Biochemist: The target is ferroxidase from Euplotes crassus: MLANKRLLLKTLSARSAFFFCSIPSDKDLPMSKYHEISDHFLESLCEQFEAIDQSEIDDVILSQGVLRIDLADEKSTYIINKQSPNKQIWLSSPMSGPYRFDLDLESNKWVGKGEDCILDLLSKELSEWTGEEVQFVYENDLL

The starting minibinder is: SYEAAREVNQLLIYALKNGLTAEQLIQLFEDYRAEPGVTPVGKEIADRYADFFREHPEMADVIRQ

Co-folded model of the target and the binder:
């Protein structure tokens, strides 16, 4: 029912001001290390999505810290990207909405509020989507 | 259960393709949540997107590529 075009046209006449919110990230993780770890993470995740049956995934694009996955229904898109100011990974899920994940330095996993790591969430959702077992793994578990 | 998230996700992707700024995205999600028939889950998800772009307005350009 929601007419995206009507909402879009209303929004293009927007008058709202916005504010930057700069919140310090975890100071135990240097920014250069954050970039190294998050870039490798997205690269590995990109490869894992590319390995999923092409009948389930239309497109996988990683560019400049943004990983976009278009599902084969032509209407659903995952966005997974670096959120550098907070040293986080952001996820926009077409199945459950947006999330933020912090790198847990003890486990080296990207963890959200509910103790769930991003790969457990993605594994559950992609398994549901495909009807088959899909398991995403961290890079150091690939060997 | 997934219908609300999918609807808001589609709105986000459509808006990014049409070049909306962070300010416009925030307004879009605020307008979405005010529409008749939007479920409480849909309102909650829209609020989470709006909060994200309020906190990180530069991400509208980053995500767009």

Structural biologist: All structures and effects on binding here are computed predictions, not measurements.

Biochemist: The first trial makes the binder substitutions L11A, Y32A and R48H. Do they sacrifice binding strength?

Structural biologist: Yes, predicted strength falls sharply. Binder R48, in helix 3, lies against target P98 and hydrogen-bonds to its backbone, which a shorter histidine may not reach. L11 and Y32 have no lasting target contact, though trimming them could loosen the binder's fold. The variant cannot be placed reliably, so the cause stays open.

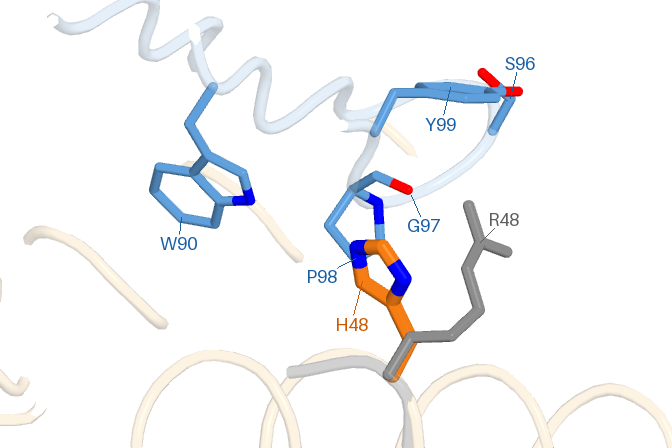
Binder R48H near target G97 and P98, with the old side chain gray, the new one orange and target residues blue. In every panel, a dashed line is a polar contact in that particular model; some don't hold up in repeat predictions, and the text doesn't count them.

Biochemist: How do you rate A5M, N9D and E23L for affinity: positive, negative or null?

Structural biologist: Strongly negative, the predictions say. In helix 1, binder A5 nestles against target M95 and S96, while N9 hydrogen-bonds to the backbone of target T77. Methionine may crowd that space, and aspartate cannot donate a hydrogen bond. Binder E23 has no regular target partner. With no dependable variant complex, no single substitution can be blamed.

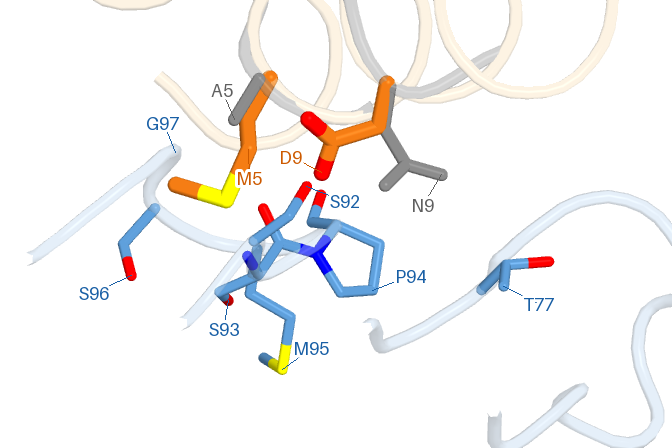
Binder N9D and A5M near target T77, P94, M95 and S96.

Biochemist: Does Y14D improve complementarity with the target?

Structural biologist: No, predicted binding is about the same. Neither side chain at this helix 1 position engages the target consistently, and the starting design remains the current lead.

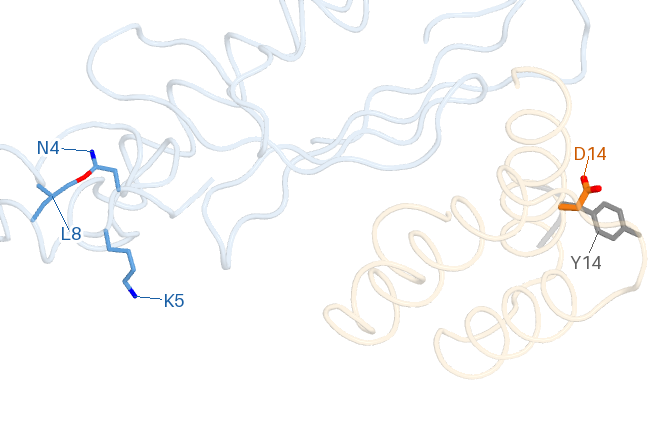
Binder Y14D with target N4, K5 and L8.

Biochemist: Are L16F, D51F and P57Q bad news for binding?

Structural biologist: Yes, very bad news, as modelled. Binder L16 only grazes target I79, D51 grazes target R100, and P57 makes no sustained contact. The variant has no clear docking position, and such light contacts don't explain the loss.

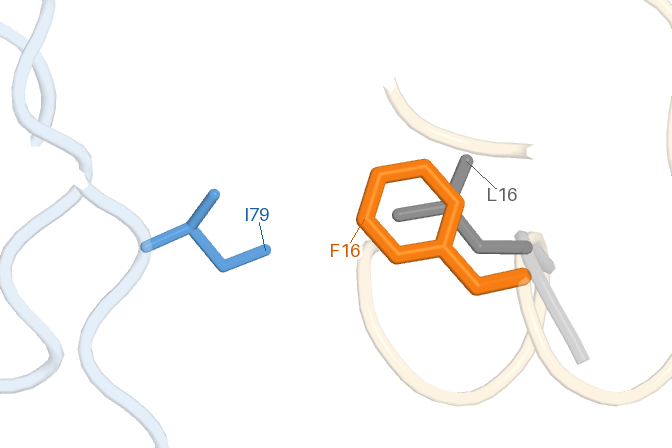
Binder L16F beside target I79.

Biochemist: Does Y2E sacrifice binding strength?

Structural biologist: No, predicted strength is roughly preserved, though the substitution isn't kept. Binder Y2 rests on target M95 and hydrogen-bonds to target E128. Glutamate keeps only the packing, while binder F52 picks up contact with target Q83. The E128 bond appears dispensable.

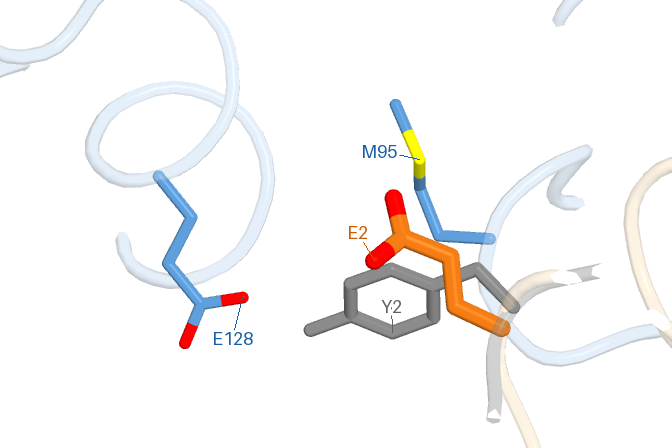
Binder Y2E with target M95 and E128.

Biochemist: Rate N9Q as positive, negative or null for affinity.

Structural biologist: Positive, by prediction, and it joins the current lead. Like asparagine, glutamine bonds to the backbone of target T77 and sits against P94, but it also hydrogen-bonds to the backbone and side chain of target S92. Its extra methylene probably gives the amide the reach to bridge these strand residues. Binder Q10 loses contact with target K75.

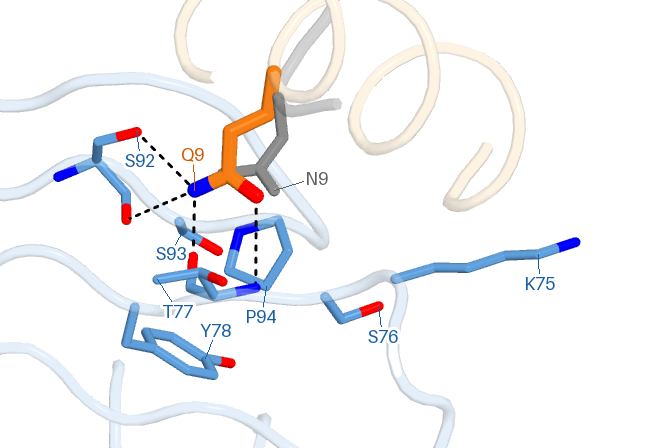
Binder N9Q among target T77, S92 and P94.

Biochemist: Do I45A, D51N and Q65A improve the fit at the interface?

Structural biologist: No, computed binding worsens greatly. The binder's terminal Q65 hydrogen-bonds to target S63 and leans on V66, and alanine lacks its amide and reach. Binder I45 skims target S96 through P98, and D51 skims target R100. No trustworthy arrangement emerges for the variant, and the effects can't be separated.

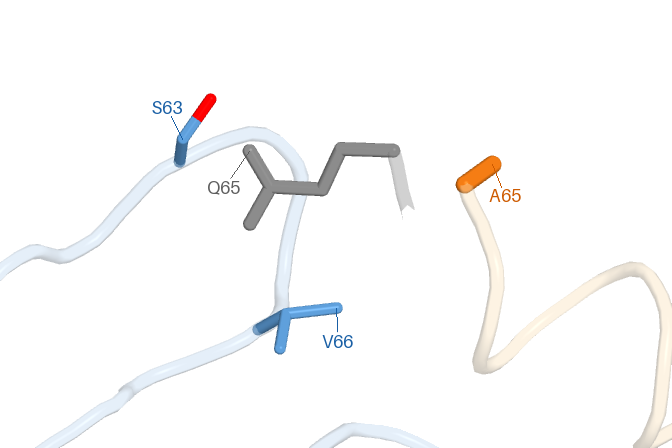
Binder Q65A near target S63 and V66.

Biochemist: Is the trial with Q9N, H56Q and V62R bad news?

Structural biologist: Yes, predicted binding is far weaker. Asparagine at binder position 9 gives up the bonds to target S92. Binder H56 hydrogen-bonds to target Q83 and N86, whereas glutamine merely touches Q83. Position 62 stays peripheral, and other losses include binder I63's contact with target W90. The missing hydrogen bonds plausibly contribute.

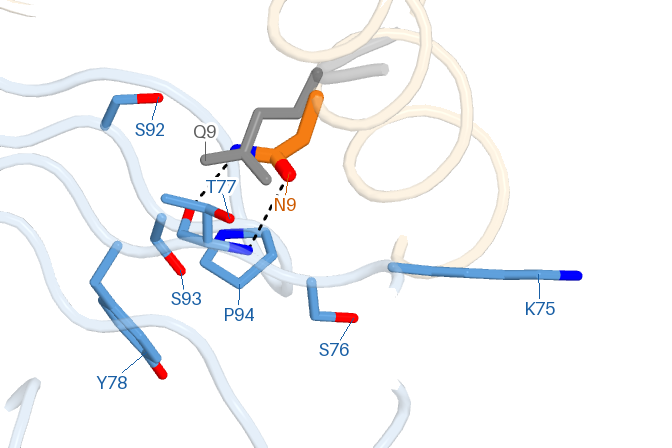
Binder Q9N among target T77, S92 and P94.

Biochemist: Does F52Y cost any binding strength?

Structural biologist: No, predicted strength improves, and it is carried forward. The ring, in helix 3, still lies against target Q83 and W90, and the new hydroxyl allows hydrogen bonds to target N81 and Q83. Binder F53 also meets W90, while Y49 loses target G97. Tyrosine seems suited to this partly aromatic, partly polar patch.

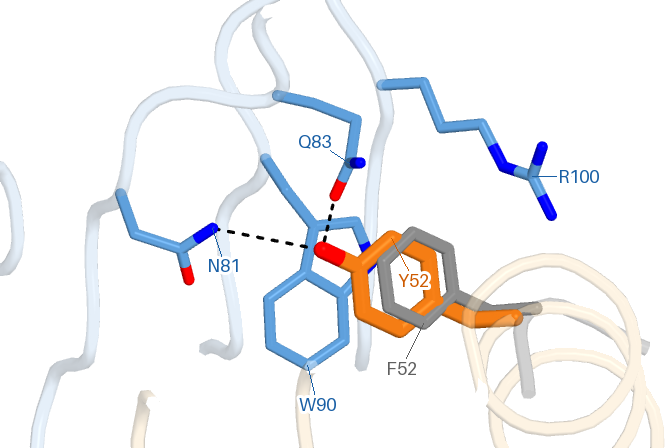
Binder F52Y with target N81, Q83, W90 and R100.

Biochemist: Is H56Q alone positive, negative or null for affinity?

Structural biologist: Negative, as computed. This binder loop residue still touches target Q83 but no longer hydrogen-bonds to it, and binder F53 parts from target W90. Histidine's rigid ring may position its polar atoms better than flexible glutamine does.

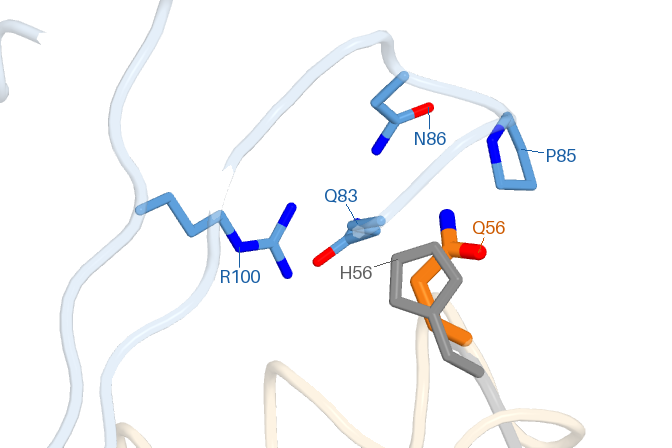
Binder H56Q near target Q83, P85 and N86.

Biochemist: Does M59Q improve complementarity?

Structural biologist: No, modelled binding is essentially unchanged, so the current lead stands. In helix 4, glutamine keeps methionine's contact with target Q83 and adds a hydrogen bond to N81. Binder Y52 loses its bonds to both but gains contact with target R100, and binder Y49 regains target G97. These exchanges may cancel out.

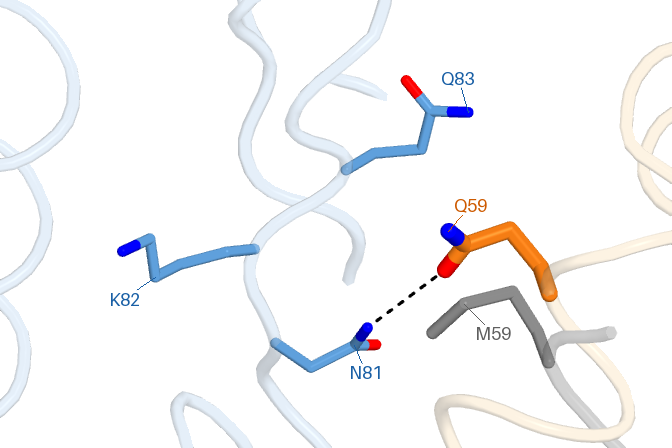
Binder M59Q beside target N81, K82 and Q83.

Biochemist: Is combining Y2R, M59Q and A60L bad news for binding?

Structural biologist: No, the prediction is good news, and all three enter the current lead. Binder R2 rests on target M95 and Q59 on target Q83, as their predecessors do, while position 60 still has no stable target contact. Binder Y52 and Y49 shift contacts just as with M59Q alone. That neutral trial suggests Y2R, A60L or the combination matters, but the contacts don't explain the gain.

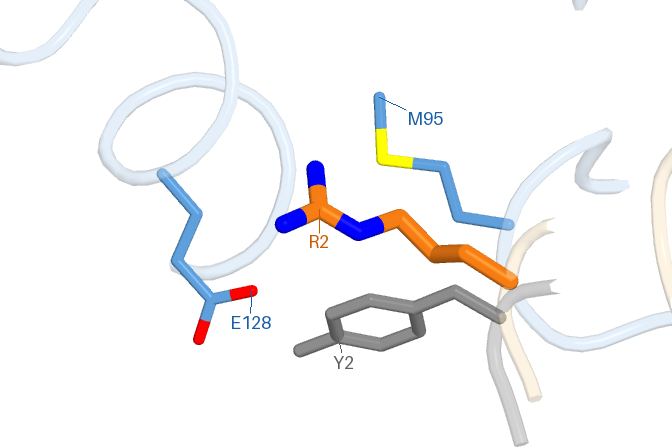
Binder Y2R with target M95 and E128.

Biochemist: Does R6H sacrifice binding strength?

Structural biologist: No, expected strength holds about level, and R6 stays. Binder R6 lies against target K75 despite their like charges, whereas histidine hydrogen-bonds to that lysine's backbone. Both keep a backbone-to-backbone bond with target P94, which may be why the swap matters little.

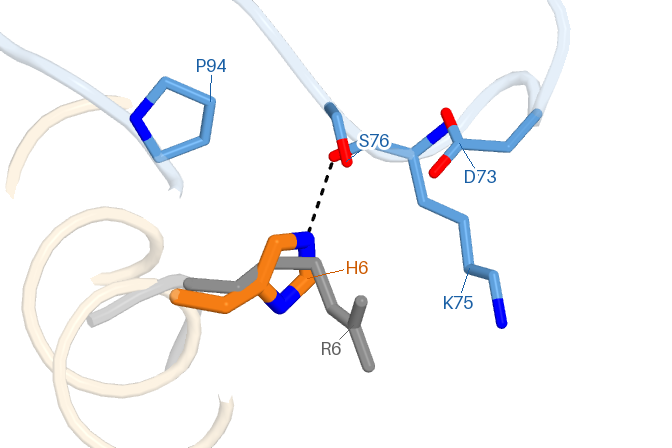
Binder R6H near target K75 and P94.

Biochemist: How do Q9H, Y49S and I63R rate for affinity?

Structural biologist: Heavily negative in the predictions, with no credible bound arrangement. Binder Q9 bridges target T77 and S92, Y49 covers target W90, S92, G97 and P98, and I63 sits on target I79 and W90. Changing the amide, removing the ring or putting charge on a hydrophobic patch could each hurt.

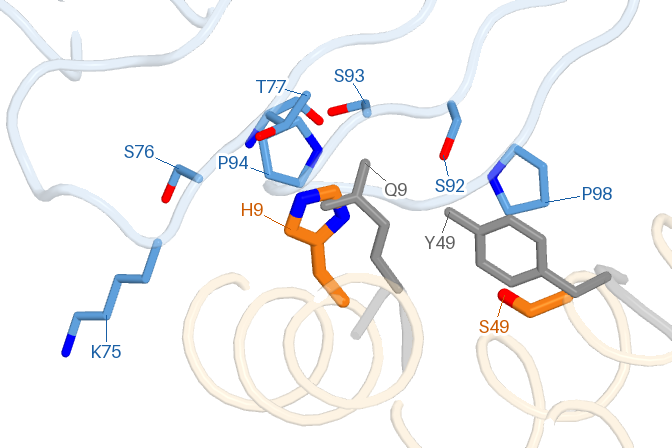
Binder Q9H and Y49S with target T77, S92, P94 and P98.

Biochemist: Does Y49R improve complementarity?

Structural biologist: No, predicted binding is much worse, and the variant finds no convincing placement. Binder Y49, in helix 3, contacts target W90 and P98 and hydrogen-bonds to S92. Flexible, charged arginine probably suits that largely nonpolar surface poorly.

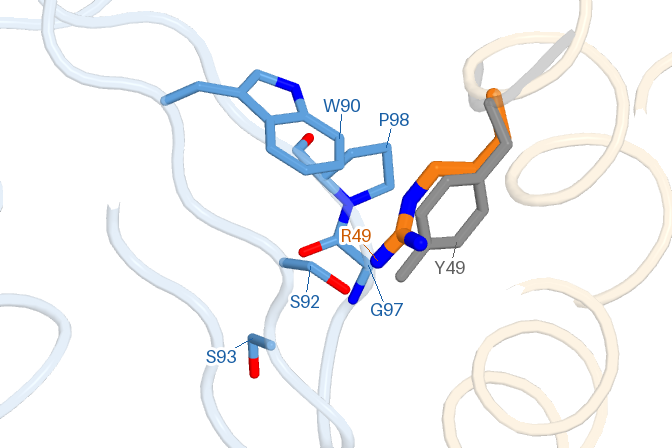
Binder Y49R near target W90, S92 and P98.

Biochemist: Is Y49L bad news for binding?

Structural biologist: Yes, the computed loss is large. Leucine still touches target W90 and P98, but loses G97 and S92, hydrogen bond included. Binder H56 also loses a bond to target N86, and new contacts from binder I45 and Y52 don't compensate. Hydrophobicity alone seems insufficient, so tyrosine's ring, hydroxyl or both probably matter.

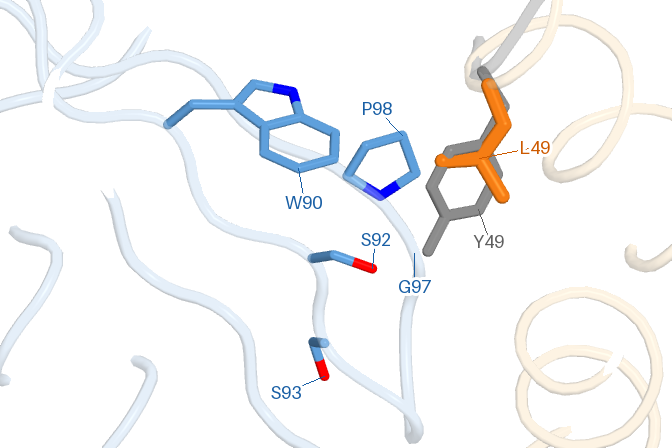
Binder Y49L with target W90, S92, G97 and P98.

Biochemist: Does Q59L sacrifice binding strength?

Structural biologist: Yes, predicted strength drops. Binder position 59 leaves target Q83 for W90, while binder Q65 gains a bond to the backbone of target Q64. Methionine and glutamine both touch Q83 and fare similarly, so a long, unbranched shape may matter more than polarity.

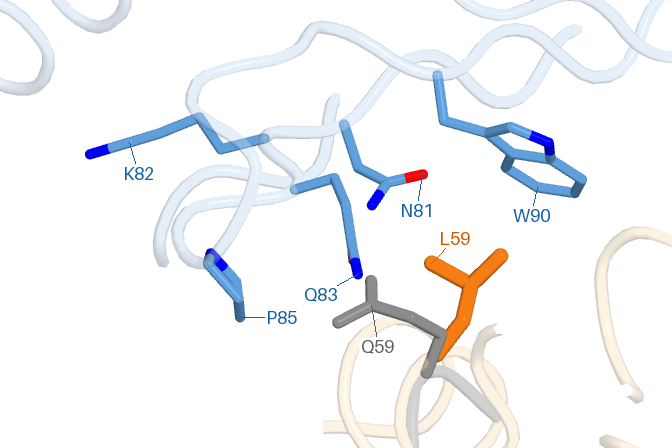
Binder Q59L near target N81, Q83 and W90.

Biochemist: Which design is best overall?

Structural biologist: The one carrying Y2R, N9Q, F52Y, M59Q and A60L, predicted to bind far better than the start, with a confidently modelled interface: SREAAREVQQLLIYALKNGLTAEQLIQLFEDYRAEPGVTPVGKEIADRYADYFREHPEQLDVIRQ

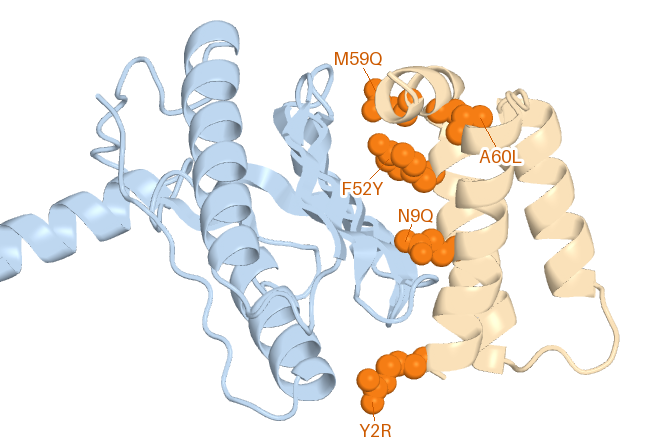
The whole final complex, with the target pale blue, the binder pale orange and side chains that differ from the start as orange spheres.

Biochemist: What does this target want from a binder?

Structural biologist: The predictions favor aromatic packing around target W90 and P98, together with hydrogen bonds to T77 and S92. On the binder, that means tyrosine at 49, glutamine over asparagine at 9, and tyrosine over phenylalanine at 52, although Y52's hydrogen bonds don't persist in the final design. Near target Q83, they favor histidine at binder position 56 and glutamine or methionine at 59.

Binder A5, R48, F53 and I63 add packing, and E55 forms a salt bridge with target R100, but none is varied alone. Binder positions 2, 6 and 14 tolerate the single substitutions tried. The predictions argue against arginine or leucine at 49, glutamine at 56 and leucine at 59, and against replacing several established contacts at once.